The target is the ribosomal silencing factor RsfS: MTKISSYLPELVAEAASDKKARDILILDVDGISSVTDFFIICSANSSIQVKAIADNIEEKLAKHGFHSLSREGYREGRWILLDYGACVAHIFIEEDRVFYNLEQLWGDAEVHSFKG

The starting design is a 72-residue minibinder: QLPGETPAERHERHLQPFLKVMLRRAVAKAQELYDAAEESGELTGESIAEVEEQLGVALAEIKEKPEVLAAR

Folding the sequences together gives this model.
């Protein structure tokens, strides 16, 4: 079985999908990044939707007993980061996602597209 | 955009949230190693050096990655 076995990244991706996040990717950076095990990267076309995605991630994960350790970038709603320790979620406005191209920064990571 | 802000200054400001999260993660990983050593009763020079090495590797990562982003 070669699926992503970690419960937390899939739950984040599912919550993002609930609010129609675009192109949701789970990057397995275990052994590549020294600071976390997974990144979840997604985007939306407006800051209102970016914030709604972040809100739903926090709400859904809290119902499962997971609380973010920190949240950054929420006020502007262009690049919100939710730190869950074992994974970090990145919710971008689409143009900023394209500009930063964060998913290429850890180029050796296994990348899994979430299909919700 | 802030008044009078150059494109480079705007880019740096947009990266601050990313820097904060990465630094927090680096500190948290080092703390996890320290806590494990303390729980096992083995706070030794070797376990301290391991924590220092993990912190050093993490700090190098959070310096390198933002520099690549800033160069874009």
């Amino acid at each position: 079985m070669t699926k992503i076995s970690s419960y937390l990244p899939e739950l984040v991706a599912e919550a993002a999908s609930d609010k129609k996040a675009r192109d949701i990717l789970i990057l397995d950076v275990d052994g590549i990044s020294s600071v976390t095990d997974f990144f979840i990267i997604c985007s939306a076309n407006s800051s209102i939707q970016v914030k709604a995605i972040a809100d739903n991630i926090e709400e859904k994960l809290a119902k499962h007993g997971f609380h973010s350790l920190s949240r950054e970038g929420y006020r502007e709603g262009r690049w919100i980061l939710l730190d869950y320790g074992a994974c970090v979620a990145h919710i971008f406005i689409e143009e900023d996602r394209v500009f930063y191209n964060l998913e290429q920064l850890w180029g050796d990571a296994e990348v899994h597209s979430f299909k919700g | 955009q802030l008044p009078g802000e150059t494109p480079a200054e705007r880019h740096e400001r947009h990266l601050q949230p990313f820097l904060k999260v990465m630094l927090r993660r680096a500190v948290a990983k080092a703390q996890e190693l320290y806590d494990a050593a303390e729980e096992s009763g083995e706070l030794t020079g070797e376990s301290i050096a391991e924590v220092e090495e993990q912190l050093g590797v993490a700090l190098a990562e959070i310096k390198e990655k933002p520099e690549v982003l800033a160069a874009r």

The binder lays two helices across a site built from the target's strands, loops and helices. There, RsfS offers a hydrophobic patch (W79, L81, Y100, L105 and W106), several acidic side chains (E72, E76 and D83) and a loop running through S33, S34 and V35. All structures and binding changes here are computer predictions, not lab measurements. Each mutant is built on, and compared with, the best design so far, called the baseline.

## Mutant 1: P7→E

Q: Binder P7, early in the first helix, has no steady contact with the target. Does P7→E leave predicted binding unchanged?

A: Yes, essentially. The glutamate makes no lasting contact either, which probably explains why its charge matters so little. The baseline keeps P7.

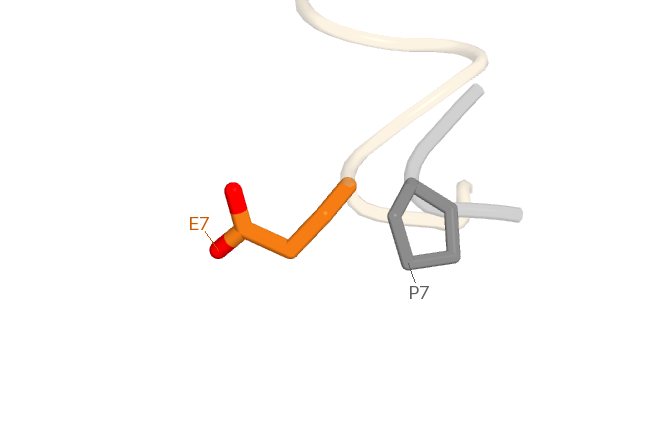
P7→E, with the old side chain gray and the new one orange; target residues are blue in close-ups, but none is near enough to draw here. Here and below, any dashes link polar atoms that lie close in one sampled model; the text counts only contacts that most of the models share.

## Mutant 2: F18→R

Q: Binder F18, in the first helix, nestles against target W79, L81, H90 and W106. Is F18→R predicted to be a better, worse or equivalent binder?

A: Far worse, and the binder can no longer be placed with confidence. Arginine likely fails to replace the ring's packing while pushing a charge into largely hydrophobic surroundings. F18 stays.

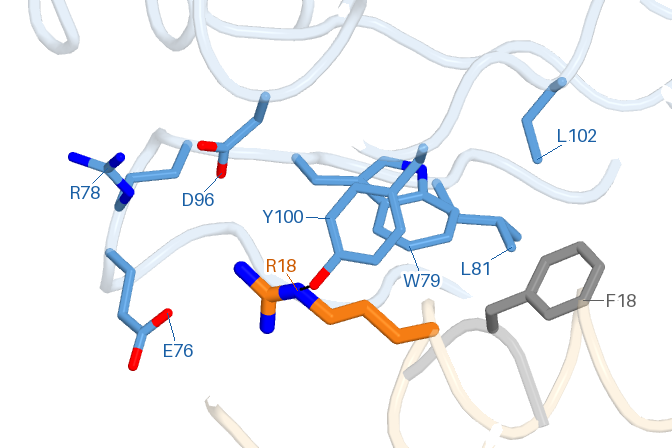
F18→R, with target residues including W79, L81 and Y100.

## Mutant 3: R24→S

Q: Binder R24, in the first helix, rests on target L69 and S70 and hydrogen-bonds to that leucine's backbone. What is the expected binding outcome of R24→S?

A: Likely comparable to the baseline. Serine only grazes target D83, so the arginine's contacts appear dispensable in this design. With nothing gained, R24 remains.

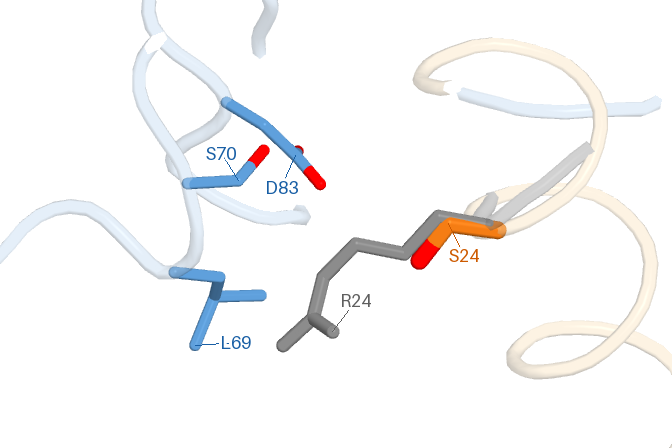
R24→S, with target L69, S70 and D83.

## Mutant 4: E61→A

Q: From the second helix, binder E61 hydrogen-bonds to target S33, S34 and W106. What does E61→A do to predicted affinity?

A: It lowers it, and no reliable binding arrangement emerges. Alanine's methyl group cannot accept hydrogen bonds, so the helix probably loses an anchor to the target's loops. The baseline keeps E61.

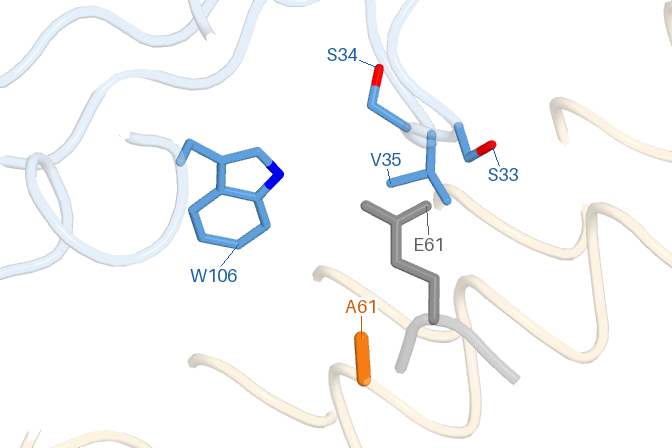
E61→A, with target S33, S34, V35 and W106.

## Mutant 5: K65→E

Q: Binder K65, in the second helix, lies against target L105 and W106 and hydrogen-bonds to the L105 backbone. Does K65→E leave modelled binding unchanged?

A: No, modelled binding goes down, and the binder's placement becomes uncertain. A plausible reason is that lysine can donate a hydrogen bond to a backbone carbonyl, whereas glutamate cannot. K65 stays.

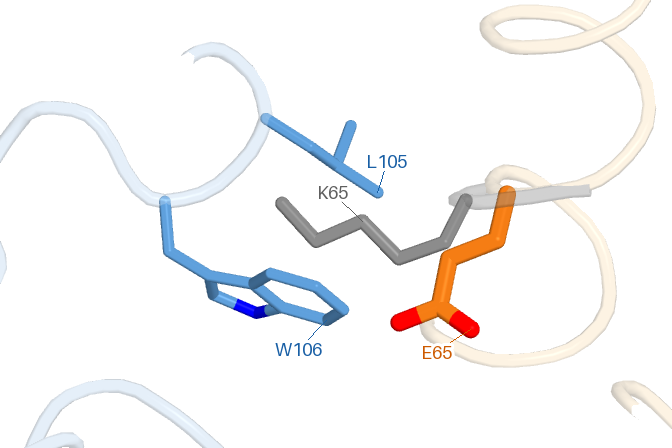
K65→E, with target L105 and W106.

## Mutant 6: P17→N

Q: Binder P17 sits within the first helix, touching target E72. Does P17→N give a better, worse or equivalent predicted binder?

A: A better one. Asparagine still touches target E72, but contacts shift elsewhere: binder R10 reaches target E76, and binder L15 leaves target W79. The gain comes despite like charges drawing together, with binder E5 near target E76 and binder R10 near target R78. Proline interrupts a helix's backbone hydrogen bonding, so replacing it may let this helix settle more comfortably. P17→N joins the baseline.

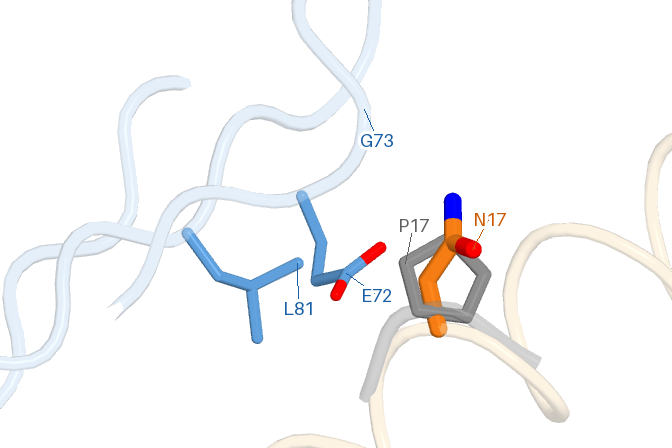
P17→N, with target E72, G73 and L81.

## Mutant 7: R24→M

Q: In the current baseline, binder R24 touches target S70 and forms a salt bridge with target E72. How is R24→M expected to bind by comparison?

A: It is likely much impaired, with no dependable model of the complex. Methionine cannot form the salt bridge. Serine is tolerated here in the starting design, where that bridge is absent, so R24 may matter more after P17→N. However, both the replacement and the baseline differ between the two tests. R24 is retained.

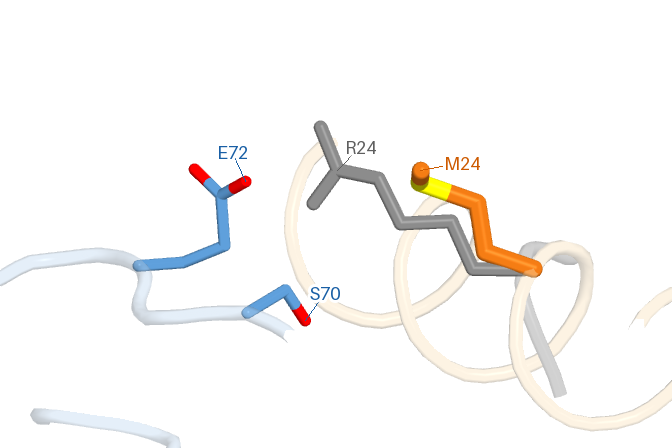
R24→M overlaid on the baseline's pose, with target S70 and E72.

## Mutant 8: R25→N

Q: Binder R25, in the first helix, forms a salt bridge with target D83, hydrogen-bonds to the backbones of target V35 and G85, and touches target V88. What does R25→N do to computed affinity?

A: It lowers it sharply, leaving no trustworthy pose. Asparagine is short and neutral, so it probably can neither span these partners nor complement the acid. R25 stays.

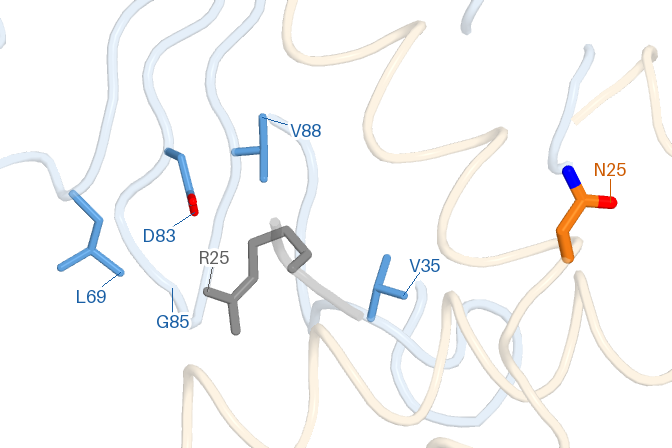
R25→N overlaid on the baseline's pose, with target V35, L69, D83, G85 and V88.

## Mutant 9: R10→W

Q: Binder R10, early in the first helix, touches target E76 and the similarly positive target R78. Does R10→W leave predicted binding unchanged?

A: Yes, roughly. Tryptophan leans on target D96 instead. Binder H14 picks up target R78, binder M22 trades target V35 for F39, and binder R72 loses its packing against target N101. These shifts and the relief of charge repulsion may cancel out. The baseline keeps R10.

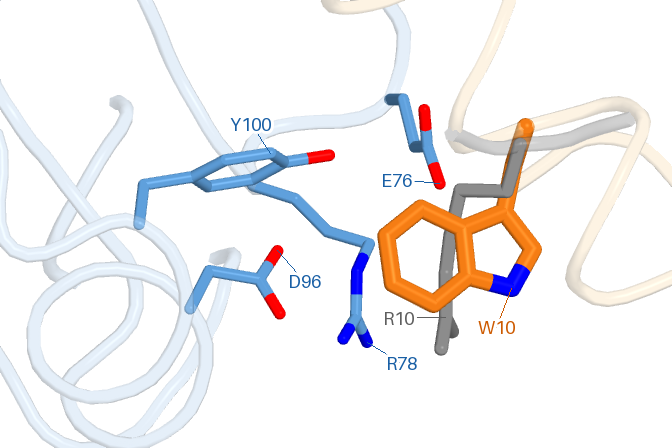
R10→W, with target E76, R78, D96 and Y100.

## Mutant 10: A26→S

Q: Binder A26, in the first helix, only brushes target V35. Is A26→S modelled as a better, worse or equivalent binder?

A: Equivalent. Serine's contact with target V35 is just as faint. Binder R72 loses its contacts with target N101, which suggests they contribute little. A26 remains.

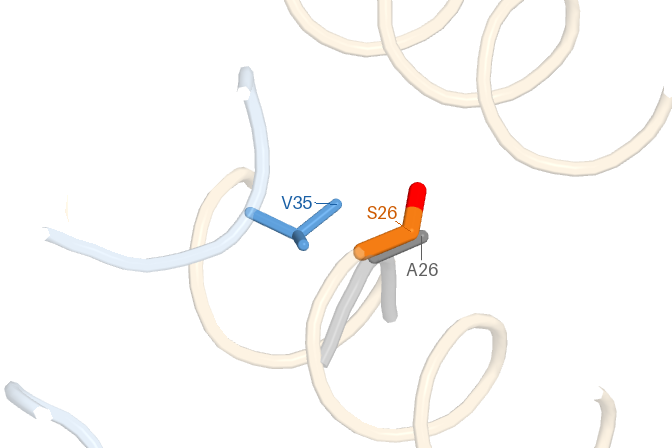
A26→S, with target V35.

## Mutant 11: S40→K

Q: Binder S40, at the far end of the first helix, has no persistent target contact. What is the expected binding outcome of S40→K?

A: Likely improved over the baseline. Lysine has no steady partner on the target either, so the contacts do not explain the gain. S40→K is carried forward.

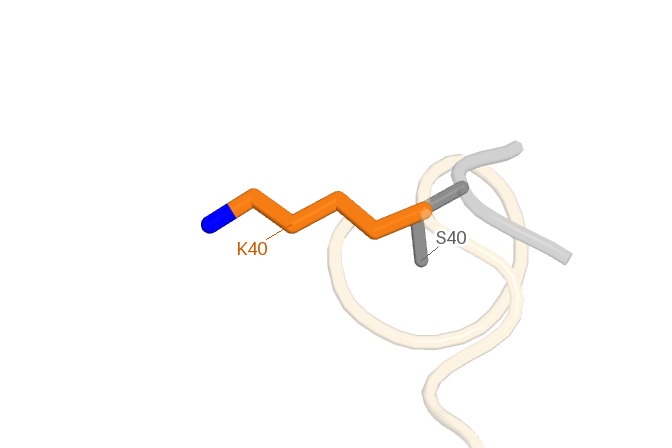
S40→K, with no target residue near enough to draw.

## Mutant 12: I62→V

Q: Binder I62, in the second helix, makes no consistent contact with the target. What does I62→V do to predicted affinity?

A: It raises it. Valine just skims target V35, hardly enough to account for the result. A slightly smaller side chain might ease local packing, but that is a guess. I62→V enters the baseline.

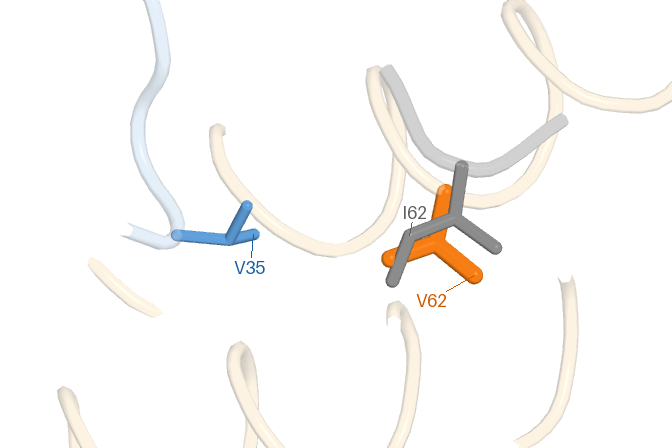
I62→V, with target V35.

## Mutant 13: H14→Q

Q: Binder H14, in the first helix, sits against target W79 and Y100, hydrogen-bonding to the latter. Does H14→Q leave computed binding unchanged?

A: Yes, about the same. Glutamine preserves those contacts and adds a hydrogen bond to target D96. An extra bond may bring little when the same groups could bond to water instead. H14 stays.

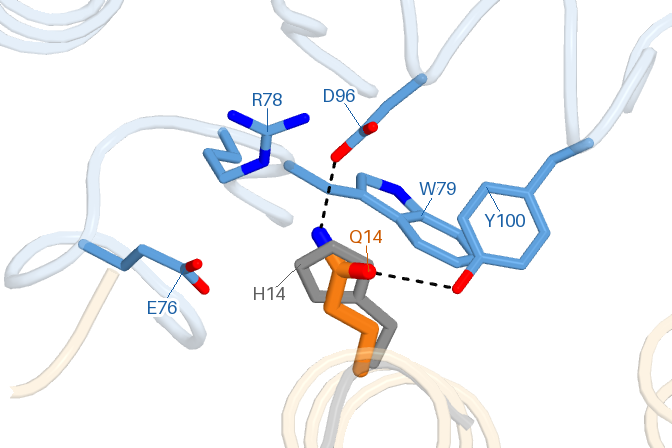
H14→Q, with target residues including W79, D96 and Y100.

## Mutant 14: V68→M

Q: Binder V68, late in the second helix, touches target L105. Is V68→M predicted to make a better, worse or equivalent binder?

A: An equivalent one. Methionine meets the same leucine and finds no new partner, so a modest hydrophobic side chain seems sufficient. The baseline keeps V68.

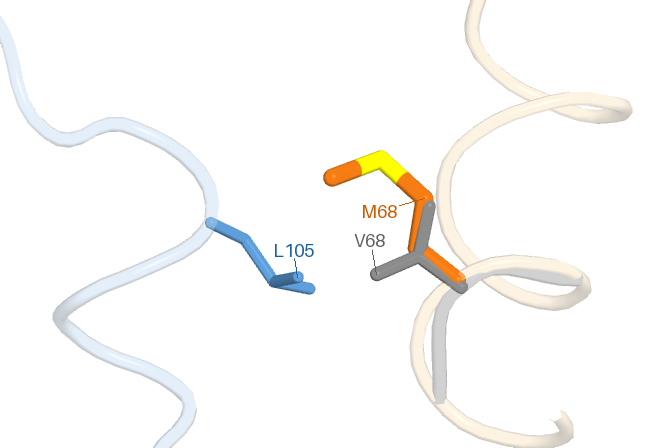
V68→M, with target L105.

## Mutant 15: E61→K

Q: Binder E61 now hydrogen-bonds to target S33, W106 and the S34 backbone. How is E61→K expected to bind relative to the baseline?

A: It is likely to be severely impaired. Lysine abandons the target's serines, bonding to the target L105 backbone and resting on W106. Binder K65 loses its hold on that leucine, and binder R25 loses its bond to the target V35 backbone. Swapping a hydrogen-bond acceptor for a donor seems to unsettle neighbouring anchors too, which could explain why it costs more than alanine. E61 stays.

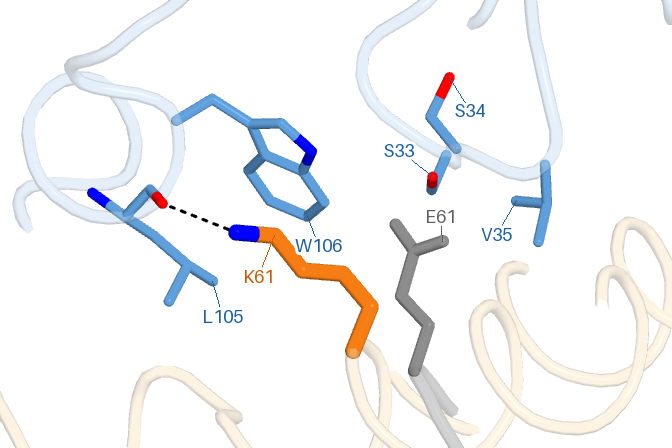
E61→K, with target S33, S34, V35, L105 and W106.

## Mutant 16: K65→L

Q: Binder K65 still lies along target L105 and W106, bonded to the L105 backbone. What does K65→L do to modelled affinity?

A: It lowers it. Leucine touches both residues but cannot make the hydrogen bond. Binder E61 also trades its bond to target W106 for one to S34, and binder M22 gains target F39. Hydrophobic contact apparently cannot make up for lysine's polar tip. K65 remains.

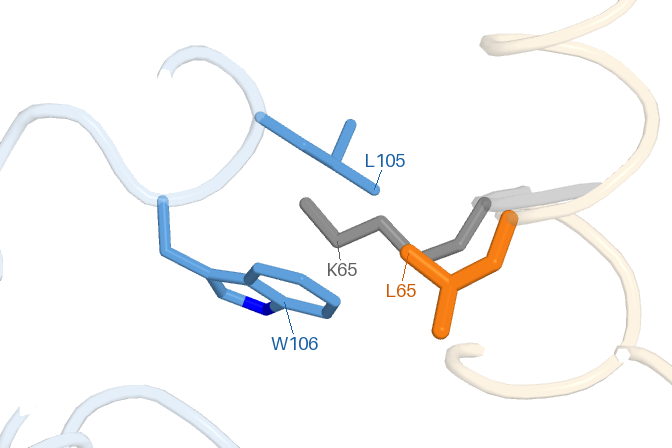
K65→L, with target L105 and W106.

## Mutant 17: K65→W

Q: Binder K65 has the same partners, target L105 and W106. Does K65→W leave predicted binding unchanged?

A: No, predicted binding falls. Tryptophan touches both and adds target V35, while binder M22 gains target F39 and V88. Yet the backbone bond is gone, and target W106 loses both its packing with binder F18 and its bond to binder E61. Glutamate, leucine and tryptophan all fall short, suggesting that this spot suits a donor on a long, flexible stalk. K65 stays.

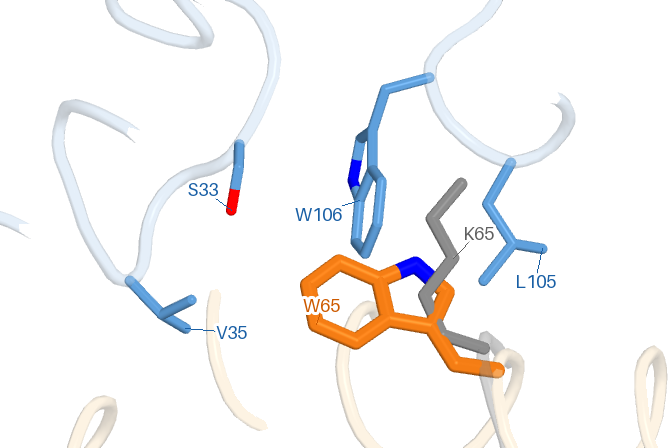
K65→W, with target S33, V35, L105 and W106.

## Mutant 18: N17→P

Q: Binder N17 touches target E72. With binder K40 and V62 in place, is the reversion N17→P a better, worse or equivalent predicted binder?

A: Far worse. Proline keeps the E72 contact, binder L15 gains target W79 and Y100, and binder F18 gains target L81. However, binder H14 loses its packing against target W79 and its bond to target Y100, and binder R10 leaves target R78. This again suggests that proline seats the helix less favorably. N17 is retained.

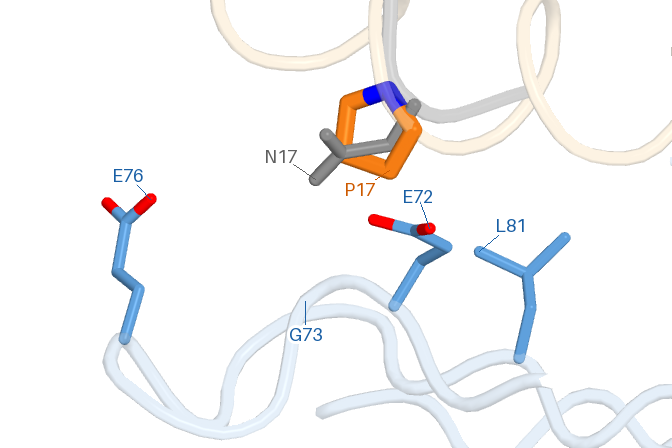
N17→P, with target E72, G73, E76 and L81.

## Mutant 19: R13→F

Q: Binder R13, in the first helix, forms a salt bridge with target E76. What is the expected binding outcome of R13→F?

A: Likely comparable to the baseline. Phenylalanine rests against target E76, and binder P3 now does too. The salt bridge may be worth little, or the new packing may offset its loss. R13 stays.

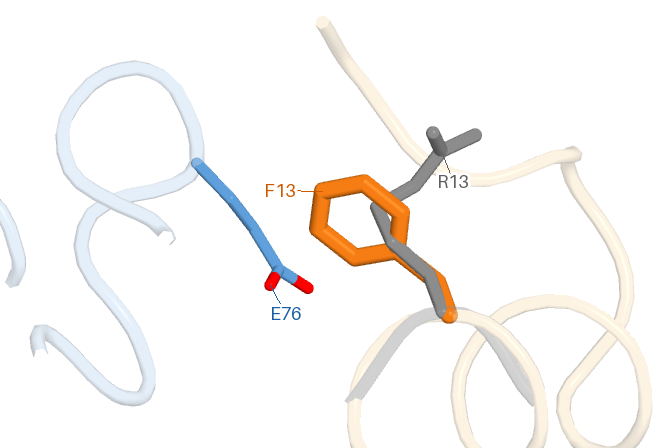
R13→F, with target E76.

## What RsfS wants from a binder

The best design carries P17→N + S40→K + I62→V. It is predicted to bind far better than the start, with a confidently modelled interface.

Its sequence is: QLPGETPAERHERHLQNFLKVMLRRAVAKAQELYDAAEEKGELTGESIAEVEEQLGVALAEVKEKPEVLAAR

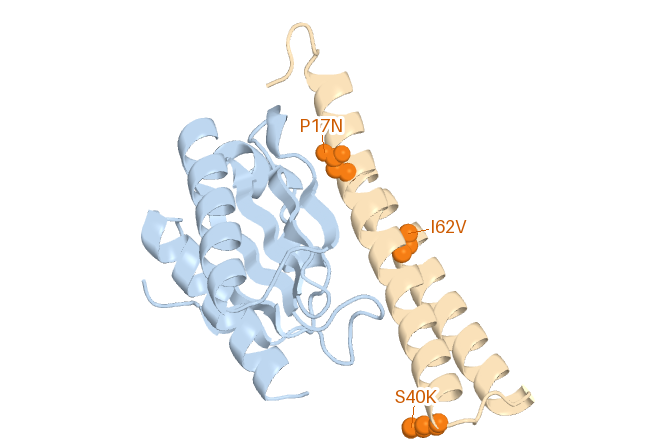
The final complex, with the target pale blue, the binder pale orange and the side chains that differ from the start shown as orange spheres.

The predictions favor anchors on both binder helices. On the first, they favor aromatic F18 against the target's hydrophobic patch, and long, positive R25 reaching target D83 and nearby backbone. On the second, they favor E61 accepting hydrogen bonds from the target's serine loop and W106, and K65 donating one to the target L105 backbone. They also favor asparagine over proline at binder position 17 and, in that setting, keeping R24 opposite target E72.

Binder K40 and V62 are favored for reasons the contacts leave open, while binder positions 7, 10, 13, 14, 26 and 68 each tolerate the one substitution tried. The binder changes the predictions discourage are a charge in place of F18, proline at 17, a short neutral residue at 25, and the loss of the hydrogen-bonding tips of E61 or K65, even in exchange for more hydrophobic contact.